The target is acylphosphatase from Paramecium: MIKKYFSFDFQVIGKVQGVFFRKFTKEQGTNLGLVGWVENQKDGSVKGVAQGDQKKCEEMIHWLSNVGSPKSKIEKMIKTNEREIDKLQYKDFSVRDDKKQK

The starting binder is a 119-residue nanobody: QVQLVESGGGLVQAGGTLKLSCAASGSSFSINSMAWYRQAPGKQRELVASITSSGYTLYADSVKGRFTISKDNAENTLYLRMNSLKPEDTAVYYCKAALSSSSVYLPYWGQGTQVTVSS

Backbone model:
């Protein structure tokens, strides 16, 4: 049996920084059994990757586009790079810190 | 363009039941999820319940077991059945949809319907 996973990239635009959005995204992704990462962007948006079971990815897309963290205000969510993959490319769902950029 | 119109609000005594409706109309679009939010006087707007096109639901802890979200895909209508209503459920209830066109998801809001629960 060949297991198929899904991967998508996301960018959430709106009032999504300073409202614990990354923390809640990590919690949501982890609870759904997804792997990937989430990172604040200089333009004020939040960007990342989510990978895992197709139905769980659909639940994550719903959360990223229509729910978000309690104090967030989502104005737009852009989904890109949606594809089937054979193997997960990350071990967990993590928050990426701006300190990693030099 | 998309329009969301709520109905079914009103005055009800504590312990009572209401059913809210939200009709979605407009241009051809893919509805990926719809939700009910509420805003009580002096409070921030909060999520009440949400549902995806595949039927996956989320509920706020304060309404679990009392409220039921559902949708009629043929009629593009979202429902919220509210049982065992409490005075703290008093709020303006808003319908929200996250609609996709290509790969972009945009939120659309209705005008709201008032729910008032008297003790």
């Amino acid at each position: 049996m060949i297991k198929k996973y899904f991967s998508f990239d996301f960018q959430v635009i709106g009032k999504v920084q300073g409202v614990f959005f990354r923390k809640f995204t990590k919690e949501q992704g982890t609870n759904l059994g997804l792997v990937g990462w989430v990172e604040n962007q200089k333009d004020g948006s939040v960007k990342g990757v989510a990978q895992g079971d197709q139905k769980k990815c659909e639940e994550m897309i719903h959360w990223l586009s229509n729910v978000g963290s309690p104090k967030s205000k989502i104005e737009k969510m852009i989904k890109t790079n949606e594809r089937e993959i054979d193997k997960l490319q990350y071990k967990d769902f993590s928050v990426r810190d701006d300190k990693k950029q030099k | 363009q998309v329009q969301l119109v709520e109905s079914g609000g009103g005055l009800v005594q504590a312990g009572g039941t209401l059913k809210l409706s939200c009709a979605a109309s407009g241009s051809s679009f893919s509805i990926n999820s719809m939700a009910w939010y509420r805003q009580a006087p002096g409070k921030q707007r909060e999520l009440v319940a949400s549902i995806t096109s595949s039927g996956y639901t989320l509920y706020a802890d304060s309404v679990k077991g009392r409220f039921t979200i559902s949708k009629d895909n043929a009629e593009n209508t979202l429902y919220l059945r509210m049982n065992s209503l409490k005075p703290e459920d008093t709020a303006v209830y808003y319908c929200k949809a996250a609609l996709s066109s290509s790969s972009v998801y945009l939120p659309y809001w209705g005008q709201g319907t008032q729910v008032t629960v008297s003790s």

The site comprises a target helix bearing E59, I61, H62, W63, S65, N66 and V67, and a neighbouring strand running from I74 to K79. The binder's CDR1 and CDR2 face the helix, helped by framework residues Y37 and L47, while CDR3 reaches from the helix to the strand and pairs with its backbone. Residues are numbered sequentially along each chain, not by an antibody scheme. None of these binders has been made or tested; structures and binding effects alike are predictions.

Each variant is built on the baseline, the best design up to that point. If S103G were made in the starting binder, binding would be expected to improve. This CDR3 serine hydrogen-bonds to the backbone of target K79 through both its own backbone and its hydroxyl. Glycine keeps only the backbone pairing, so the hydroxyl appears dispensable, and the added flexibility may help the loop settle against the strand. S103G enters the baseline.

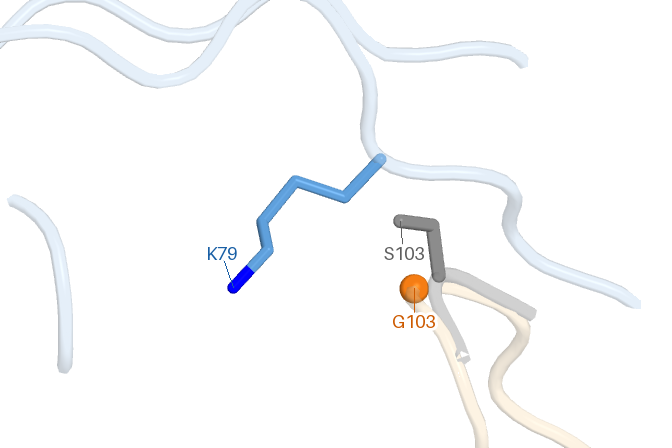
S103G beside target K79, with the old side chain in gray, the new residue in orange and the target in blue. In every panel, a dashed line is a polar contact in that particular model; some don't hold up in repeat predictions, and the text doesn't count them.

Under P107G, predicted affinity goes down. The CDR3 proline rests against target E75, and with glycine there the model finds no reliable placement for the binder. Losing both the ring's contact and its restraint on the backbone is a plausible cause. The proline stays.

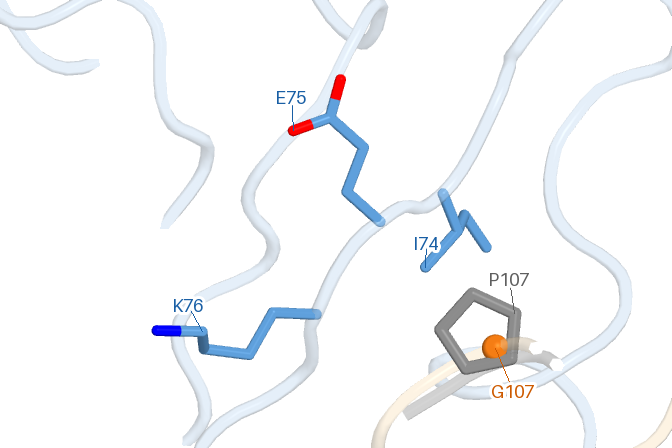
P107G with target I74, E75 and K76.

N32Q with S33Y makes for a much worse binder in the prediction. In CDR1, N32 only grazes target I61, H62 and S65, whereas S33 sits against target H62 and hydrogen-bonds to N66 through backbone and side chain. The variant has no dependable bound structure. A tyrosine may be too large for the serine's space, but the effects of the two substitutions cannot be separated, and neither is kept.

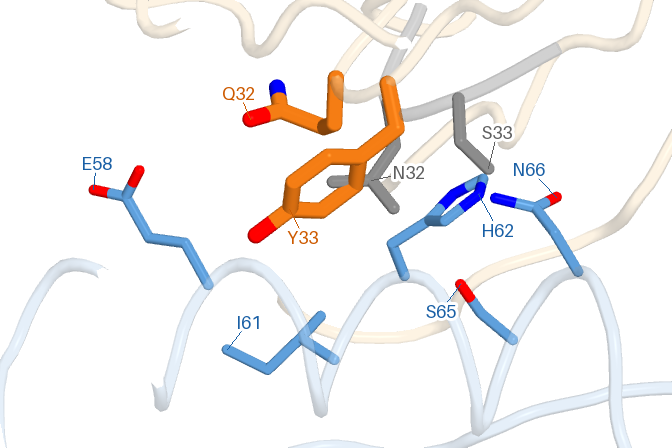
N32Q and S33Y with target E58, I61, H62, S65 and N66.

The computed verdict on N32H with G103Y is that binding is greatly worsened. Rings replace the lightly engaged CDR1 asparagine and the CDR3 glycine paired with target K79, and the binder's position becomes uncertain. Tyrosine could remove the freedom that glycine gives the loop, though histidine may also crowd the target helix. The baseline is unchanged.

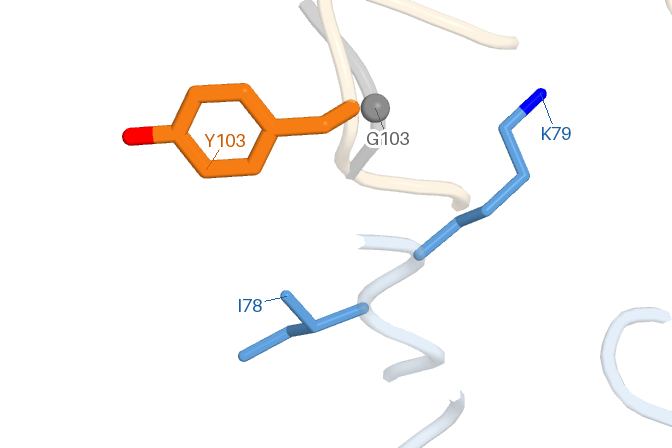
G103Y with target I78 and K79.

Carrying L58G and Y105L, the binder is predicted to bind far less readily. L58 in CDR2 has no persistent contact with the target. Y105 in CDR3 lies against target I61, S65, M77 and K79, pairs with the M77 backbone and hydrogen-bonds to K79. Leucine lacks the ring and hydroxyl for this bridge between helix and strand, making it the likelier culprit, but glycine could also loosen CDR2. No trustworthy complex emerges, and both are dropped.

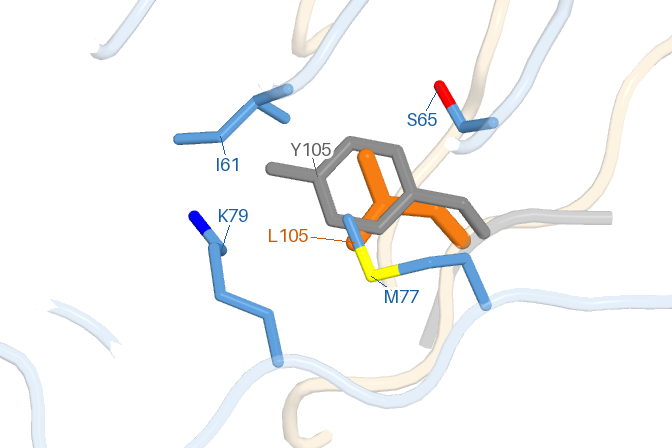
Y105L with target I61, S65, M77 and K79.

If S54Y were made, modelled binding would be essentially untouched. The CDR2 serine makes no lasting contact, while tyrosine reaches target K55 and E58. Leaning on flexible, charged side chains at the rim of a site may be worth little. The baseline keeps serine.

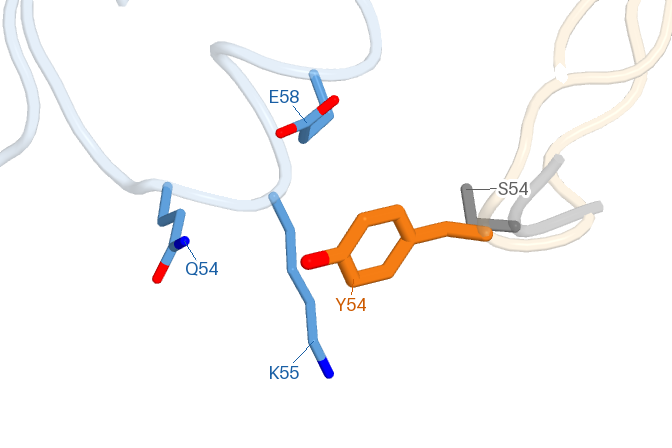
S54Y with target Q54, K55 and E58.

Under N32Y and Y56P, computed affinity falls steeply. Binder Y56 lies against target E59, and proline both removes that aromatic surface and constrains the CDR2 backbone. Tyrosine at binder position 32 adds bulk where asparagine just brushes the helix. With no settled pose to inspect, either could be responsible, and neither is carried forward.

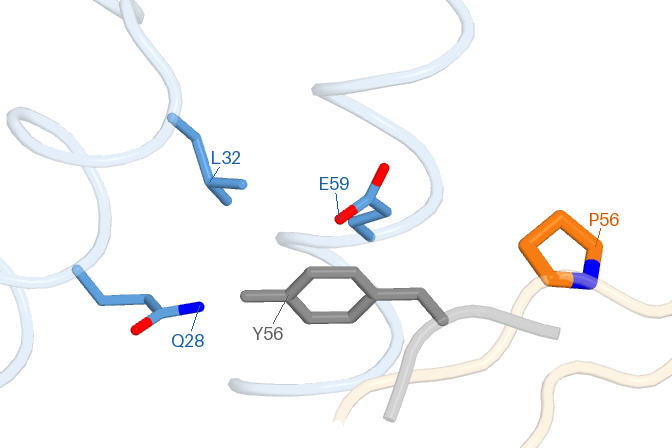
Y56P with target Q28, L32 and E59.

Against this target, S33Y with P107D makes for a far worse predicted binder. It gives up the serine hydroxyl that bonds to target N66 and puts a carboxylate where proline meets target E75. Crowding at the helix and charge repulsion at the strand are both reasonable suspects, but the model cannot place the variant with confidence. The pair is set aside.

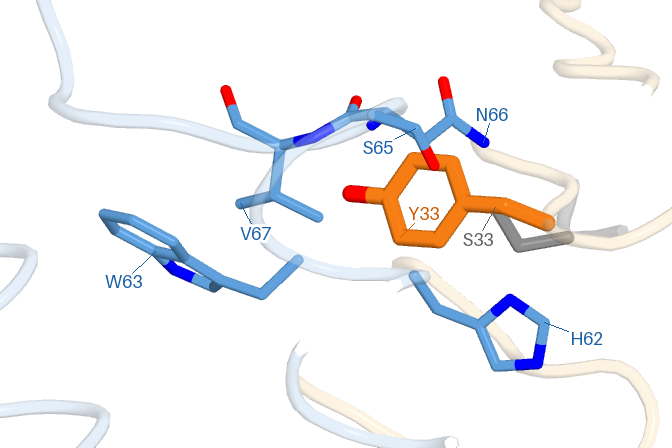
S33Y, with the variant laid onto the baseline's pose, beside target H62, W63, S65, N66 and V67.

For S33L with L106F, the modelled verdict is sharply worsened binding. Leucine cannot reproduce the side-chain hydrogen bond from binder S33 to target N66, and phenylalanine enlarges the CDR3 residue resting on target K76. The bound arrangement is unresolved and the baseline stands. Suspicion gathers on S33, although so far it has never changed alone.

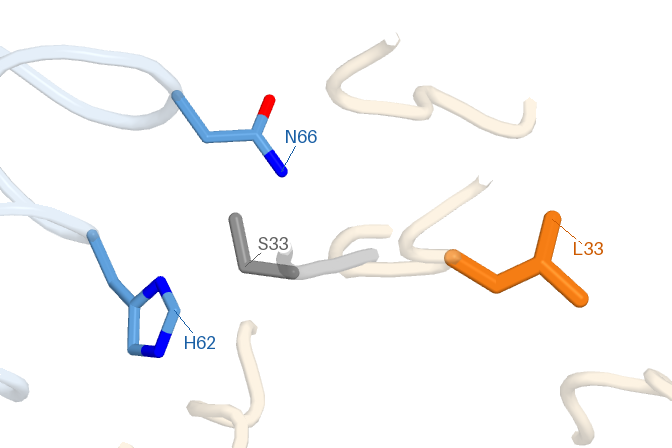
S33L, superimposed on the baseline's pose, with target H62 and N66.

With A97V, the binder is predicted to bind about as before. Alanine and valine at this CDR3 position both only skim target N66, so the extra methyl groups appear to find nothing useful to touch. Alanine is retained.

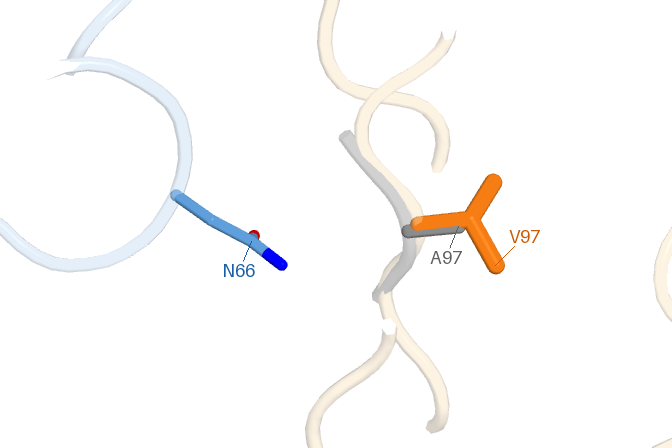
A97V beside target N66.

If S33V were made, binding would be expected to suffer badly. Valine is only modestly larger than serine, but it branches close to the backbone, next to target H62, and has no hydroxyl to offer target N66. This substitution alone leaves the binder without a reliable pose, and it is rejected. Together with the tyrosine and leucine variants, it suggests that the position needs a small polar residue, though size and hydrogen bonding are not distinguished.

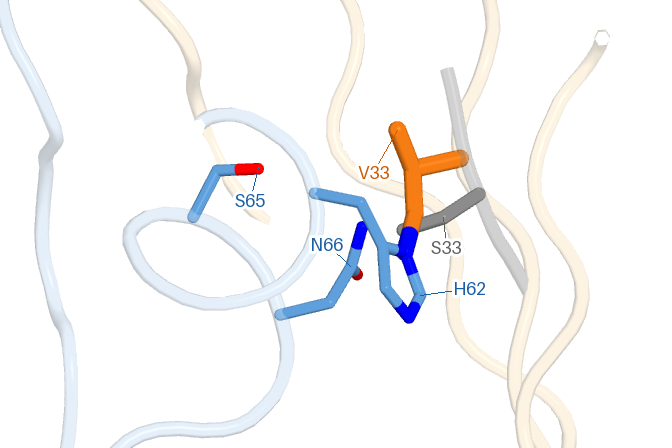
S33V with target H62, S65 and N66.

Under T52S and L58I, predicted affinity rises by a large margin. Serine keeps the threonine's contact with target H62, while isoleucine lightly touches target Q28, H62, W63 and V67, where leucine held no consistent contact. Binder Y56 also gains a hydrogen bond to target Q28. Removing one methyl group and moving a branch point may let CDR2 fit the helix more closely. Neither substitution can be credited separately, and both join the baseline.

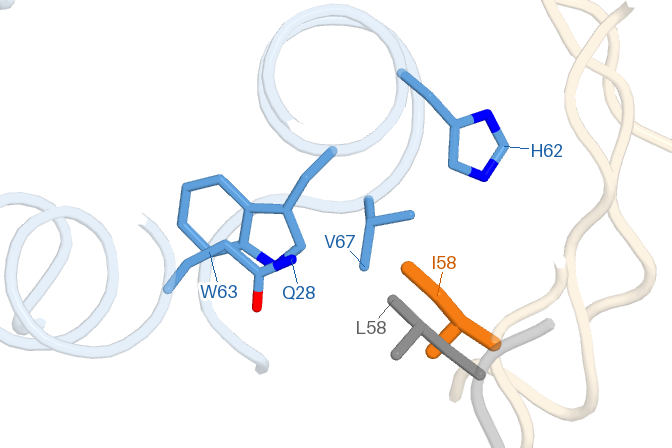
L58I with target Q28, H62, W63 and V67.

L106N makes for a worse binder in the model. Leucine lies against target K76, whereas asparagine only grazes K76 and E75. A new hydrogen bond between binder N32 and target S65 does not make up the difference. The long hydrocarbon stem of lysine probably suits a nonpolar neighbour, and leucine stays.

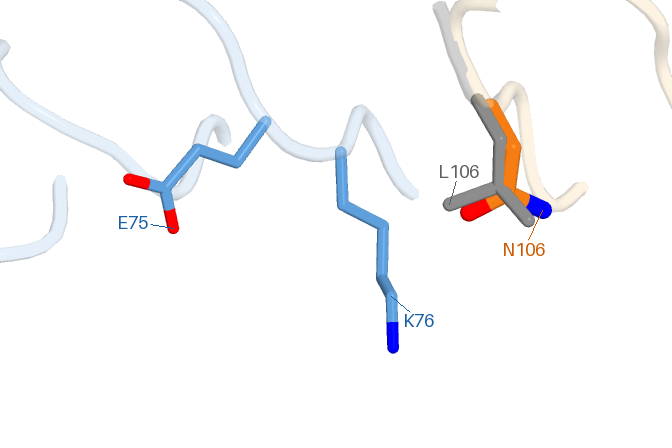
L106N with target E75 and K76.

The predicted verdict on Y56E with Y105Q is much weaker binding. In this baseline Y56 touches target E59 and H62 and bonds to Q28, so glutamate would bring a negative charge near an acidic residue. Glutamine at binder position 105 can hydrogen-bond but lacks the broad ring that covers target I61 and M77. The model gives no firm complex from which to apportion the loss, and both tyrosines remain.

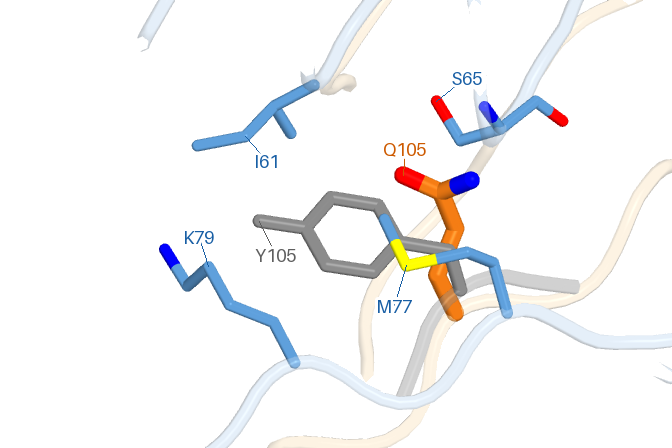
Y105Q, overlaid on the baseline's pose, with target I61, S65, M77 and K79.

Bearing S28T, the binder is computed to bind more readily. Neither serine nor threonine at this CDR1 position makes sustained contact with the target, so the contacts do not explain the gain. S28T is added to the baseline.

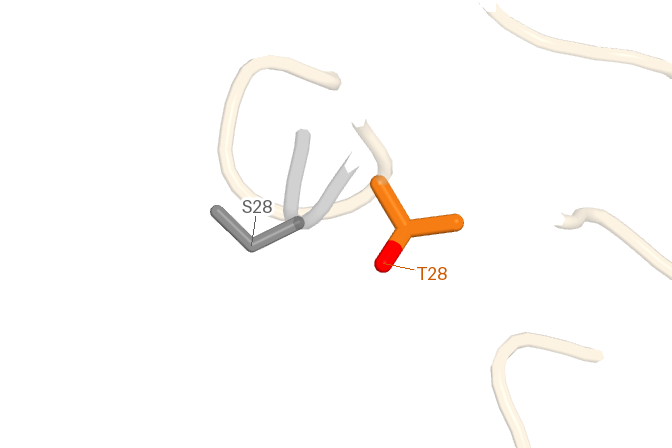
S28T in the binder, with no target residue near enough to be drawn.

If P107G were made on this newer baseline, predicted binding would be compromised. This time the complex can be interpreted: glycine trades the proline's packing against target E75 for a backbone hydrogen bond with it, and binder I58 settles against target H62. Binder K96 switches its hydrogen bond from the backbone of target N66 to that of I74, and binder A98 loses contact with target S65. CDR3 seems to gain on the strand at the expense of its hold on the helix. Proline is kept.

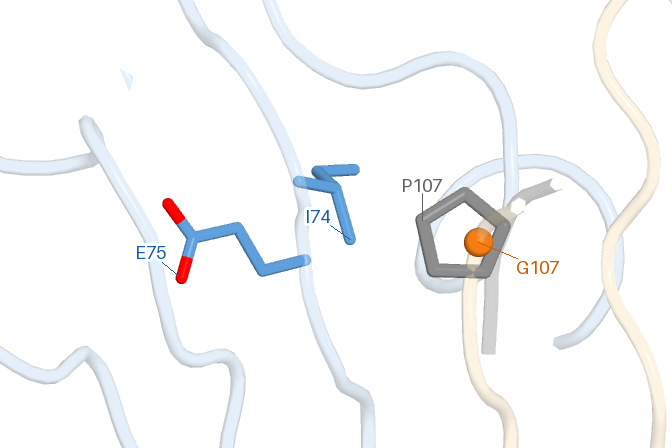
P107G with target I74 and E75.

Under S54Y and P107G together, modelled affinity goes down. Glycine again pairs with target E75, with the same switch by binder K96 and the same loss at A98. The new tyrosine merely brushes target E58, while binder I58 rests against target H62 and V67. The resemblance to P107G alone suggests that glycine drives the decline and tyrosine does not offset it. Neither is adopted.

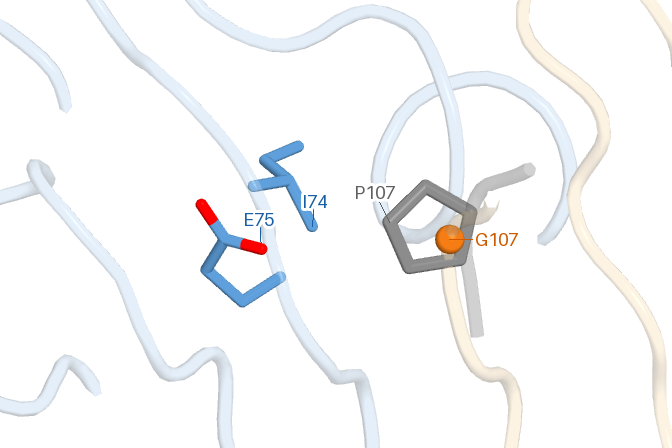
P107G in the paired variant, with target I74 and E75.

S52L with G103W makes for a far worse binder by prediction. Both replace small residues at close contacts, the serine against target H62 and the glycine paired with target K79. No convincing bound structure results. Crowding at either position would fit the other variants, but neither is isolated here, and the baseline holds.

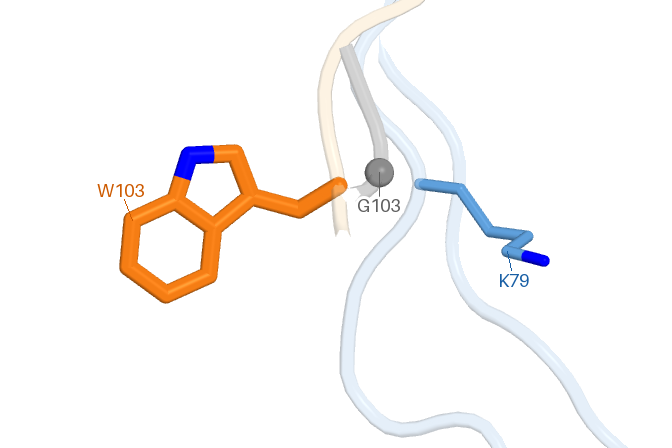
G103W beside target K79.

The best design carries S28T, T52S, L58I and S103G, and is predicted to bind far better than the starting binder, with a confidently modelled interface: QVQLVESGGGLVQAGGTLKLSCAASGSTFSINSMAWYRQAPGKQRELVASISSSGYTIYADSVKGRFTISKDNAENTLYLRMNSLKPEDTAVYYCKAALSSSGVYLPYWGQGTQVTVSS

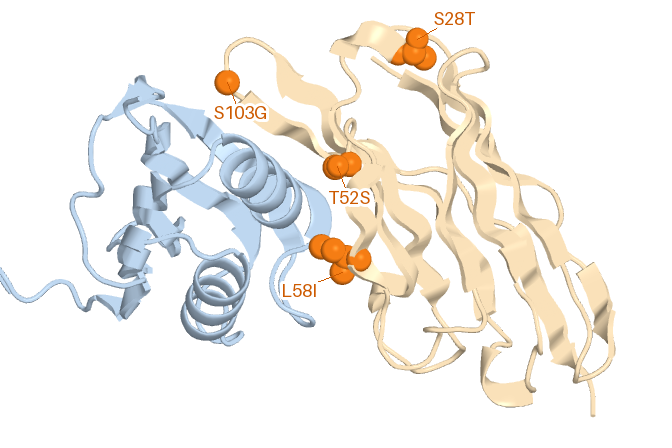
The whole final complex, with the target in pale blue, the binder in pale orange and the side chains that differ from the start as orange spheres.

At the target helix, the predictions favor small polar side chains around H62 and N66. Binder S33 has the clearest support, since even valine is very costly there. Binder S50 hydrogen-bonds to target H62, Y37 and K96 bond to the backbone of target N66, and A98 lies against target S65 and N66, although none of these binder residues is varied. In CDR2, S52 and I58 are favored as a pair, with aromatic Y56 covering target E59 and H62. The bond from Y56 to target Q28 is not among the final design's steady contacts and should not be relied on.

At the target strand, the predictions favor backbone pairing supported by nonpolar packing. That means binder G103 opposite target K79, Y105 paired with target M77 and reaching across to the helix, V104 and L106 against target K76, and P107 against target E75. Away from the contacts, threonine is preferred at binder position 28 for reasons that remain unclear.

The single substitutions argue against valine at binder position 33, asparagine at 106 and glycine at 107. With less certainty, because the evidence comes from pairs, the predictions also disfavor larger residues at 32, 33, 52 and 103, and the loss of tyrosine at 56 or 105. Extra bulk at 54 or 97 brings no evident benefit, and a new hydrogen bond is no assurance of better predicted binding when existing packing is lost along the way.